# Changing an antibody Fv against an Alcanivorax antitoxin protein

The target was an antitoxin Xre/MbcA/ParS toxin-binding domain-containing protein from Alcanivorax sp. 1008, possibly a single domain of it. Its site was mostly helical, with a short loop, and mixed charged and nonpolar side chains.

Target sequence: MYPETSLNEGLMAGANKPQPTKRIATALAADVLGSPENAKAWLNTPNAALGSKKPADLLSTQAGTNQVCSVLYAIQYGGAV

Starting Fv: VH: EVQLVESGGGLVQPGGSLRLSCAASGFTFSSTSMHWVRQAPGKGLEWVASIDPSSGSTSYADSVKGRFTISADTSKNTAYLQMNSLRAEDTAVYYCARDLDDDVFFGAFDYWGQGTLVTVSS VL: DIQMTQSPSSLSASVGDRVTITCRASQSVFFALAWYQQKPGKAPKLLIYSALILDSGVPSRFSGSRSGTDFTLTISSLQPEDFATYYCQQNFSDPFTFGQGTKVEIK

In silico complex, binder last:
Amino acid sequence: MYPETSLNEGLMAGANKPQPTKRIATALAADVLGSPENAKAWLNTPNAALGSKKPADLLSTQAGTNQVCSVLYAIQYGGAV
Amino acid sequence: EVQLVESGGGLVQPGGSLRLSCAASGFTFSSTSMHWVRQAPGKGLEWVASIDPSSGSTSYADSVKGRFTISADTSKNTAYLQMNSLRAEDTAVYYCARDLDDDVFFGAFDYWGQGTLVTVSS
Amino acid sequence: DIQMTQSPSSLSASVGDRVTITCRASQSVFFALAWYQQKPGKAPKLLIYSALILDSGVPSRFSGSRSGTDFTLTISSLQPEDFATYYCQQNFSDPFTFGQGTKVEIK
């Protein structure tokens, strides 16, 4: 389940978007991590919070995209994780 | 070598129909989103439609919804734009473009065809 | 829809000048912003994607920057082959809108 504030209101408006789901997650990664280059590095690095899978490999499904976004939200809130 | 070749442009009367083709080569078409962008004479660029061939997902500009249909035939590596109920304001050069390789980066149109002219006039 | 307001509409500059073109999005597009160059009679050419990243083969005198919803294309030392019209485009959500273009004339 997405917190509304982490996805922008327009995304939660139910846009039908197999590609936009991945697009939104990568957009969030770049903002949270400070640059597109940082996002690329992070998305292609196996992540323990995601069962040691690369976040990029999870973006092909809605469930995987939700998991990736949840990890990004955790990073955004001050690394409480 | 990535190549995109548009065809099917020409002169058509208002209310008529035309189908544009975009023959693609040099990349994996089935996993690459494709776009149509038009440019009216002396004007700027206007995005028209997009398709993801892997899912069949499509999107359209409001100015063409209900009149234009984008489709793709992965066995022929070809994208199509079926244009119905054509109007004078649809007169433009129509470009096909491919989306950037599926990496972590956002979509951008990294390869474009040469364009095909559609003229809608009495 | 996300509107892209590009300025100026046109400019004239001398070879060697620093040229700056700006593009403002009506709402956040994150880094999903591309810049294209178009010469008369030719298809557009991608220069910069993800606001900051040069496409392969693009001269290093071109650069992009972002501050919130404001984006900038800079040509650090204008060359004669840079005579063209430049467009920004947001790629965050459909419709994938373009700015209206900036015509750069070399004097």

Residues are numbered sequentially along each chain, not by an antibody scheme. All structures and binding effects described here were computed, and none was measured. Each candidate was made from, and compared with, the best design so far, called the parent.

## Heavy-chain D103E and light-chain F31M

Combining D103E with F31M was predicted to be damaging. In the parent, heavy-chain D103 in CDR-H3 formed a salt bridge with target K40, and light-chain F31 in CDR-L1 lay against target A30, S35 and P36. The candidate could not be placed reliably, so neither the longer acid nor the missing ring could be singled out.

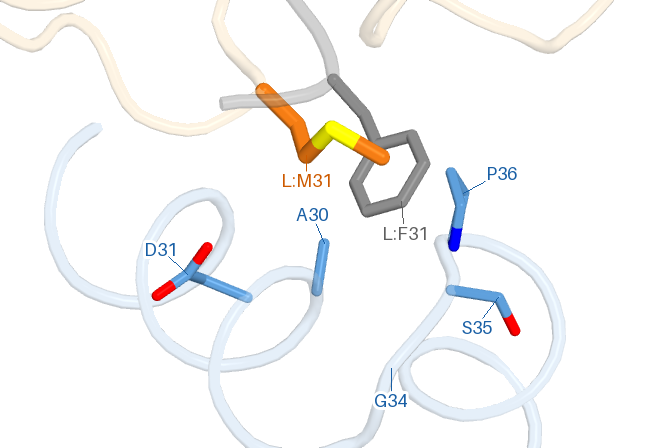
Light-chain F31M is shown near target A30 and G34–P36, with the old side chain gray, the new one orange and target residues blue. Dashes in these pictures mark polar contacts in a single prediction; the description keeps to bonds found in a majority of the models.

## Heavy-chain D52L/F105W and light-chain F96L

The modelled interaction got weaker with these changes. Heavy-chain F105 had rested on target P36 and K40, whereas heavy-chain D52 had no consistent contact and light-chain F96 only grazed target R23. Tryptophan may have been too bulky, but no dependable pose emerged to support that inference.

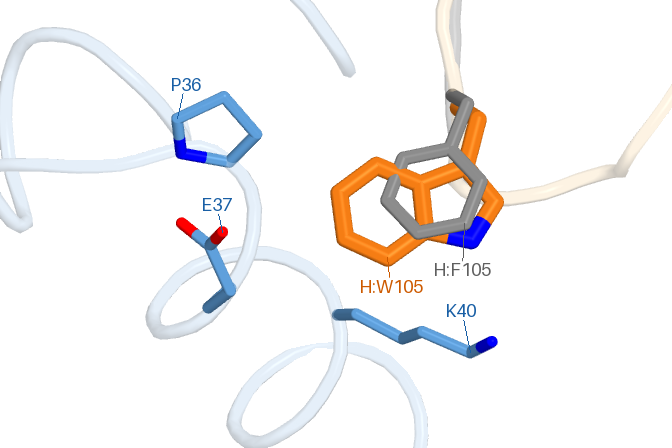
Heavy-chain F105W is shown beside target P36, E37 and K40.

## Heavy-chain S57G and light-chain F31Y/F92D

This candidate was expected to reduce affinity greatly. Heavy-chain S57 had made no lasting contact, and light-chain F31Y added only a hydroxyl. Light-chain F92D, however, put a charge where a ring had covered the nonpolar target residues I24 and A27. That made it a plausible cause, although the binding position was uncertain.

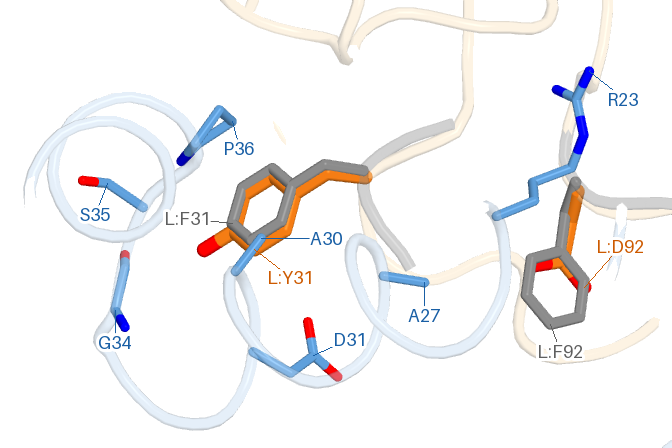
Light-chain F31Y/F92D is overlaid on the parent's pose near target R23, A27, A30 and P36.

## Heavy-chain D52N/F105I and light-chain F30V

With these changes, the modelled interface deteriorated. Smaller, branched side chains replaced the rings of heavy-chain F105, on target P36 and K40, and light-chain F30, on target A27 and D31. They may have covered less surface, but the pose was too uncertain to tell. The starting design remained the parent.

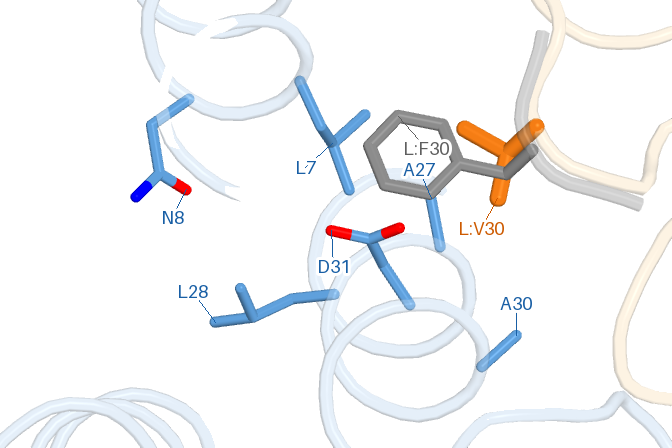
Light-chain F30V is shown near target A27, L28 and D31.

## Heavy-chain D99E/D103N/V104I

These CDR-H3 changes were predicted to be advantageous, and the candidate became the parent. Heavy-chain I104, slightly larger than valine, kept target K40 and L43 and also reached T26. Yet heavy-chain E99 did not hold the salt bridge to target R23, and neutral N103 gave up the one to target K40, merely brushing K22. Light-chain F92 also lost target A27. Better nonpolar packing may have outweighed these losses, though no change was tested alone.

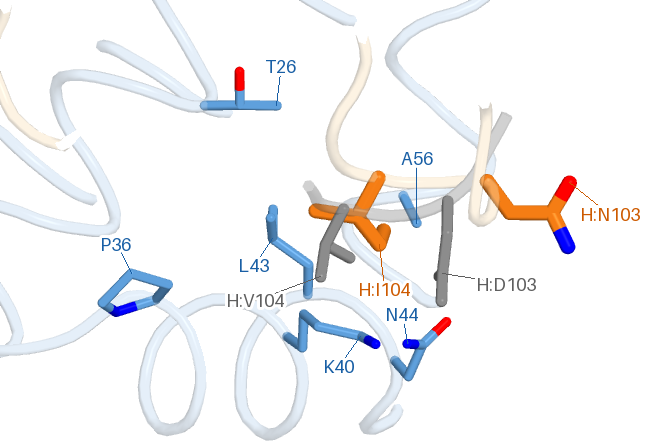
Heavy-chain V104I/D103N is shown with target T26, K40 and L43.

## Light-chain F30M/F92L

The modelled interaction got stronger with F30M/F92L, and both changes were carried forward. Light-chain M30 kept target A27 and D31 and added L28, perhaps because its flexible chain could follow the helix surface. Light-chain L92 retained target I24. Elsewhere, light-chain F31 gained target G34, and light-chain F96 settled against target R23 as heavy-chain F106 left it.

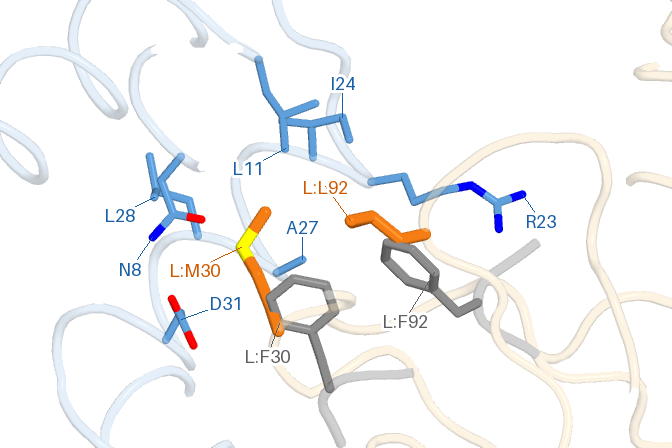
Light-chain F30M/F92L is shown with target I24, A27, L28 and D31.

## Heavy-chain F105P and light-chain F31L/S50E

These changes were predicted to be severely damaging. Light-chain L31 kept only target A30 and P36, losing D31, G34 and S35, while light-chain E50 stayed on P36. Heavy-chain P105 left target A30, P36 and K40 for K22 and L59, and made a backbone hydrogen bond to T26. Heavy-chain D52 also gained a salt bridge to target K22. The new bonds apparently could not offset the lost packing around target P36.

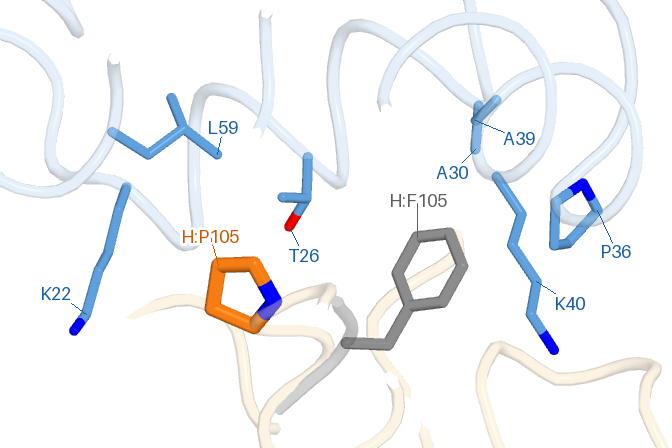
Heavy-chain F105P is shown among target K22, T26, P36, K40 and L59.

## Heavy-chain E99Q/F106L and light-chain I53Y

This combination was expected to reduce affinity. In the parent as now modelled, heavy-chain E99 did form a salt bridge with target R23, which glutamine reduced to a hydrogen bond. Heavy-chain L106 stayed on target K22, and light-chain Y53 added a hydrogen bond to the backbone of target E37. However, heavy-chain D102 lost its salt bridge to target K40, and heavy-chain F105 lost target A30 and K40. Poorer charge pairing was a possible explanation.

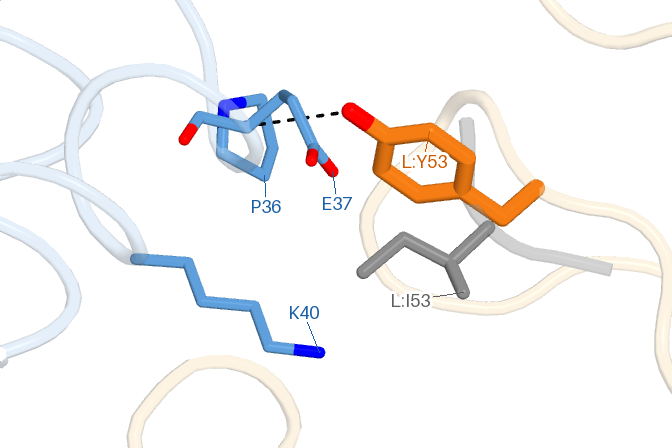
Light-chain I53Y is shown beside target P36, E37 and K40.

## Heavy-chain F105L and light-chain F31Y/A32N

The modelled interface improved with these changes, giving a new parent. Light-chain Y31 kept all of phenylalanine's contacts and added a hydrogen bond to the backbone of target G34, a natural partner in an exposed loop. Light-chain N32 grazed target R23 and A27, heavy-chain L105 kept only target K40, and light-chain M30 lost target L28. Tyrosine's return suggested that the earlier setback with F31Y came from its companions, probably light-chain F92D.

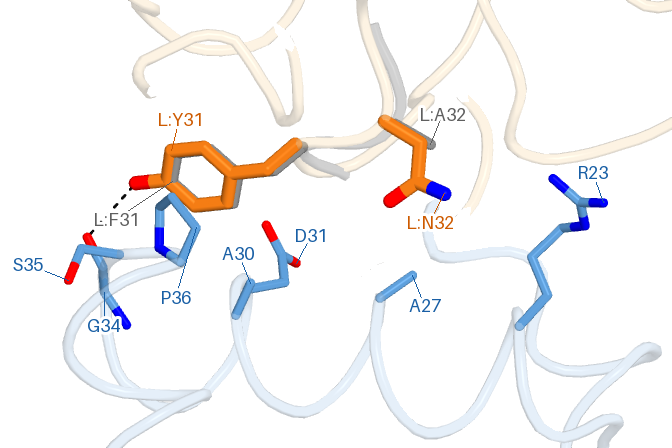
Light-chain F31Y/A32N is shown with target R23, A27 and G34–P36.

## Heavy-chain I104L and light-chain L52I/N91Y

Together, these changes were expected to enhance affinity, and they were kept. Heavy-chain L104 exchanged target K40 for A56 while retaining L43, a nonpolar setting suited to leucine. Heavy-chain N103, L105 and F106 gained target K40, P36 and R23, respectively, suggesting that CDR-H3 sat more closely. Light-chain I52 stayed on target P36, and light-chain Y91 preserved the backbone hydrogen bond to target R23.

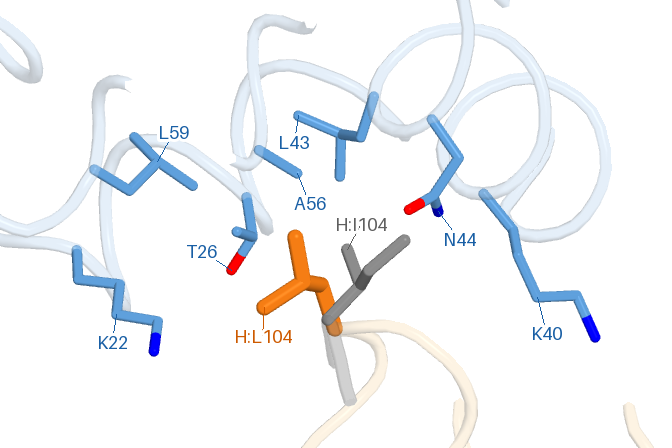
Heavy-chain I104L is shown with target K40, L43 and A56.

## Light-chain M30A/Y31F/I53T

Trimming these side chains made the modelled interaction weaker. Light-chain A30 lacked the parent's contact with target L28, light-chain F31 could not hydrogen-bond to target G34, and light-chain T53 no longer held target P36. Heavy-chain L104 gained a backbone hydrogen bond to target T26, but heavy-chain F106 lost that residue. Any of these losses could have contributed.

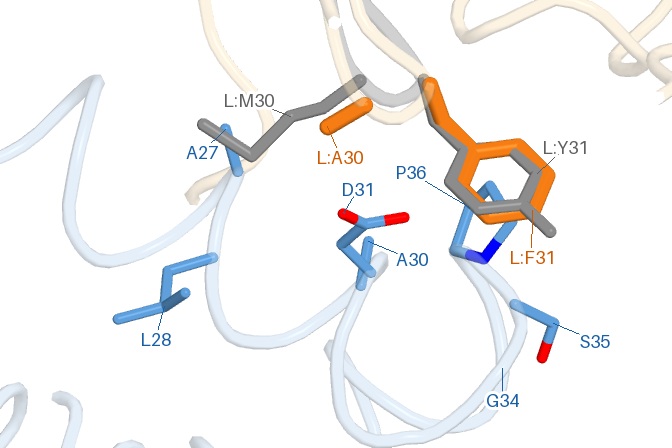
Light-chain Y31F/M30A is shown with target A27, L28, D31 and G34.

## Heavy-chain D102W/L105F and light-chain S28L

These larger side chains were predicted to be damaging. Heavy-chain W102 lay against target P36 and K40 but could not form aspartate's salt bridge. Heavy-chain F105 moved from target P36 toward A39 and L43, heavy-chain F106 lost target T26, and light-chain L28 reached target M1 and Y2. The added nonpolar contact seemingly did not repay what was lost.

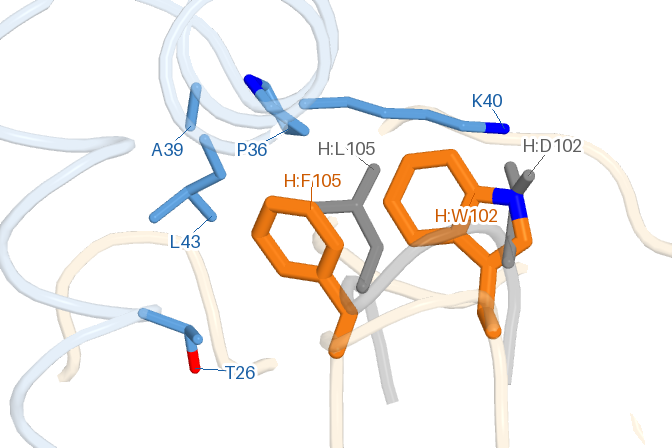
Heavy-chain L105F/D102W is shown with target P36, A39, K40 and L43.

## Heavy-chain G107L and light-chain M30F/Y91H

The modelled interface deteriorated in this candidate. Light-chain F30 kept target A27 and D31 but missed L28, consistent with the earlier advantage of methionine. Light-chain H91 retained the backbone hydrogen bond to target R23. Heavy-chain G107 had grazed that arginine, whereas leucine found no stable contact.

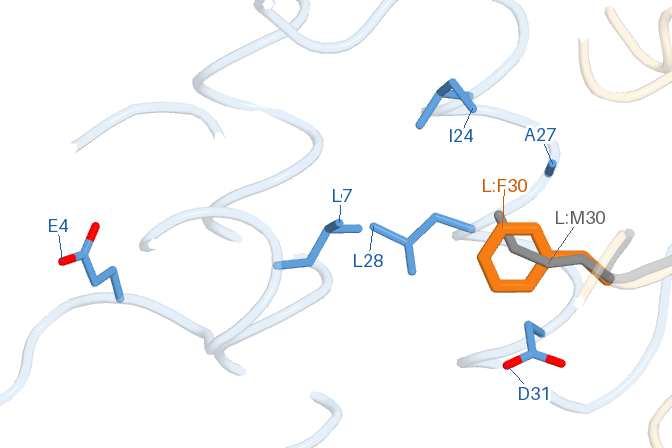
Light-chain M30F is shown near target A27, L28 and D31.

## Heavy-chain L104W/L105F/G107H

These changes were predicted to be tolerated, with no clear gain, so the parent was retained. Heavy-chain W104 traded target A56 for K40 and N44 while keeping L43; heavy-chain F105 matched leucine's contacts, and H107 made no lasting ones. Heavy-chain D101 gained a salt bridge to target K22 as heavy-chain D102 lost its bridge to target K40. Gains and losses in CDR-H3 may have roughly cancelled.

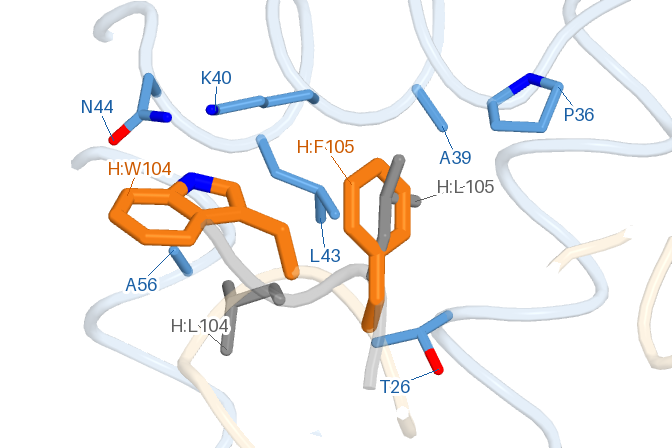
Heavy-chain L104W/L105F is shown with target P36, K40, L43 and N44.

## Light-chain S28L/S50P/Y91M

A reduction in affinity was expected from this set. Light-chain P50 still met target P36, light-chain M91 kept the backbone bond to target R23, and light-chain L28 only skimmed target D31. The sole loss was between heavy-chain N103 and target K40, so the contacts explained little.

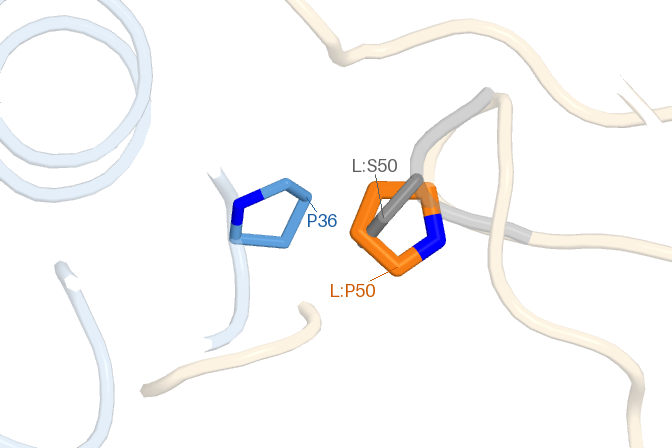
Light-chain S50P is shown beside target P36.

## Heavy-chain D102E and light-chain Y31M/Y91S

The modelled interaction got much weaker with these changes. Heavy-chain E102 kept the charge but lost the salt bridge to target K40, suggesting that length mattered. Light-chain M31 touched only target A30 and P36, giving up D31, S35 and the hydrogen bond to G34. Light-chain S91 lost the backbone bond to target R23. The candidate thus loosened across the site.

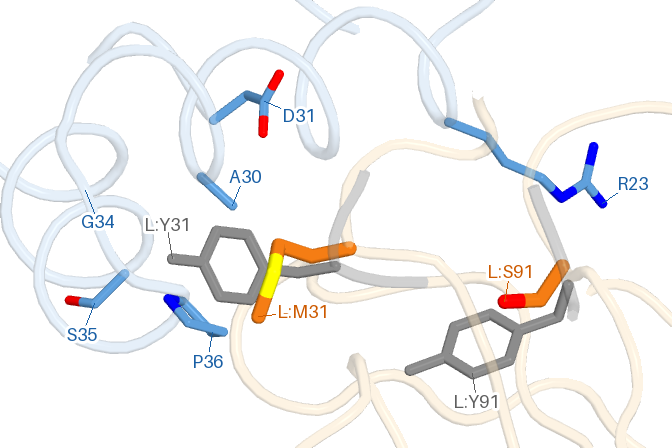
Light-chain Y31M/Y91S is shown with target R23, A30 and G34–P36.

## The resulting design

The best design carried heavy-chain D99E/D103N/V104L/F105L and light-chain F30M/F31Y/A32N/L52I/N91Y/F92L. It was predicted to bind far better than the start, with a confidently modelled interface.

Final Fv: VH: EVQLVESGGGLVQPGGSLRLSCAASGFTFSSTSMHWVRQAPGKGLEWVASIDPSSGSTSYADSVKGRFTISADTSKNTAYLQMNSLRAEDTAVYYCARELDDNLLFGAFDYWGQGTLVTVSS VL: DIQMTQSPSSLSASVGDRVTITCRASQSVMYNLAWYQQKPGKAPKLLIYSAIILDSGVPSRFSGSRSGTDFTLTISSLQPEDFATYYCQQYLSDPFTFGQGTKVEIK

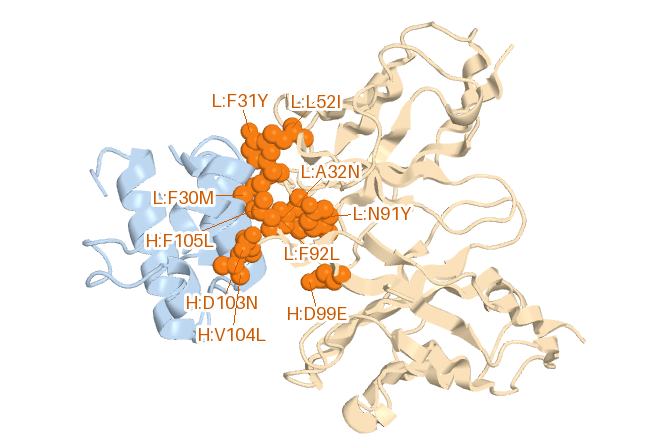
The final complex is shown with the target pale blue, the binder pale orange and the changed side chains as orange spheres.

## What this target wants from a binder

The predictions favored an aromatic ring at light-chain 31 across target A30 to P36, preferably tyrosine for its hydrogen bond to G34. They favored methionine at light-chain 30 for target A27 and L28, and a nonpolar residue at light-chain 92 for target I24. Leucines at heavy-chain 104 and 105 suited target L43, A56, P36 and K40, although larger rings were tolerated in one combination. Heavy-chain F106 covered target K22, R23 and T26, while light-chain S50, I52 and I53 surrounded target P36.

The favored charge pairs were heavy-chain E99 with target R23, heavy-chain D102 with target K40, and light-chain framework R66 with target D31. Target R23 also met light-chain F96 and the backbone of light-chain Y91.

The predictions argued against leucine or methionine at light-chain 31, aspartate at light-chain 92, proline at heavy-chain 105, and replacing heavy-chain D102. Because changes always came in groups, each of these preferences remained an inference.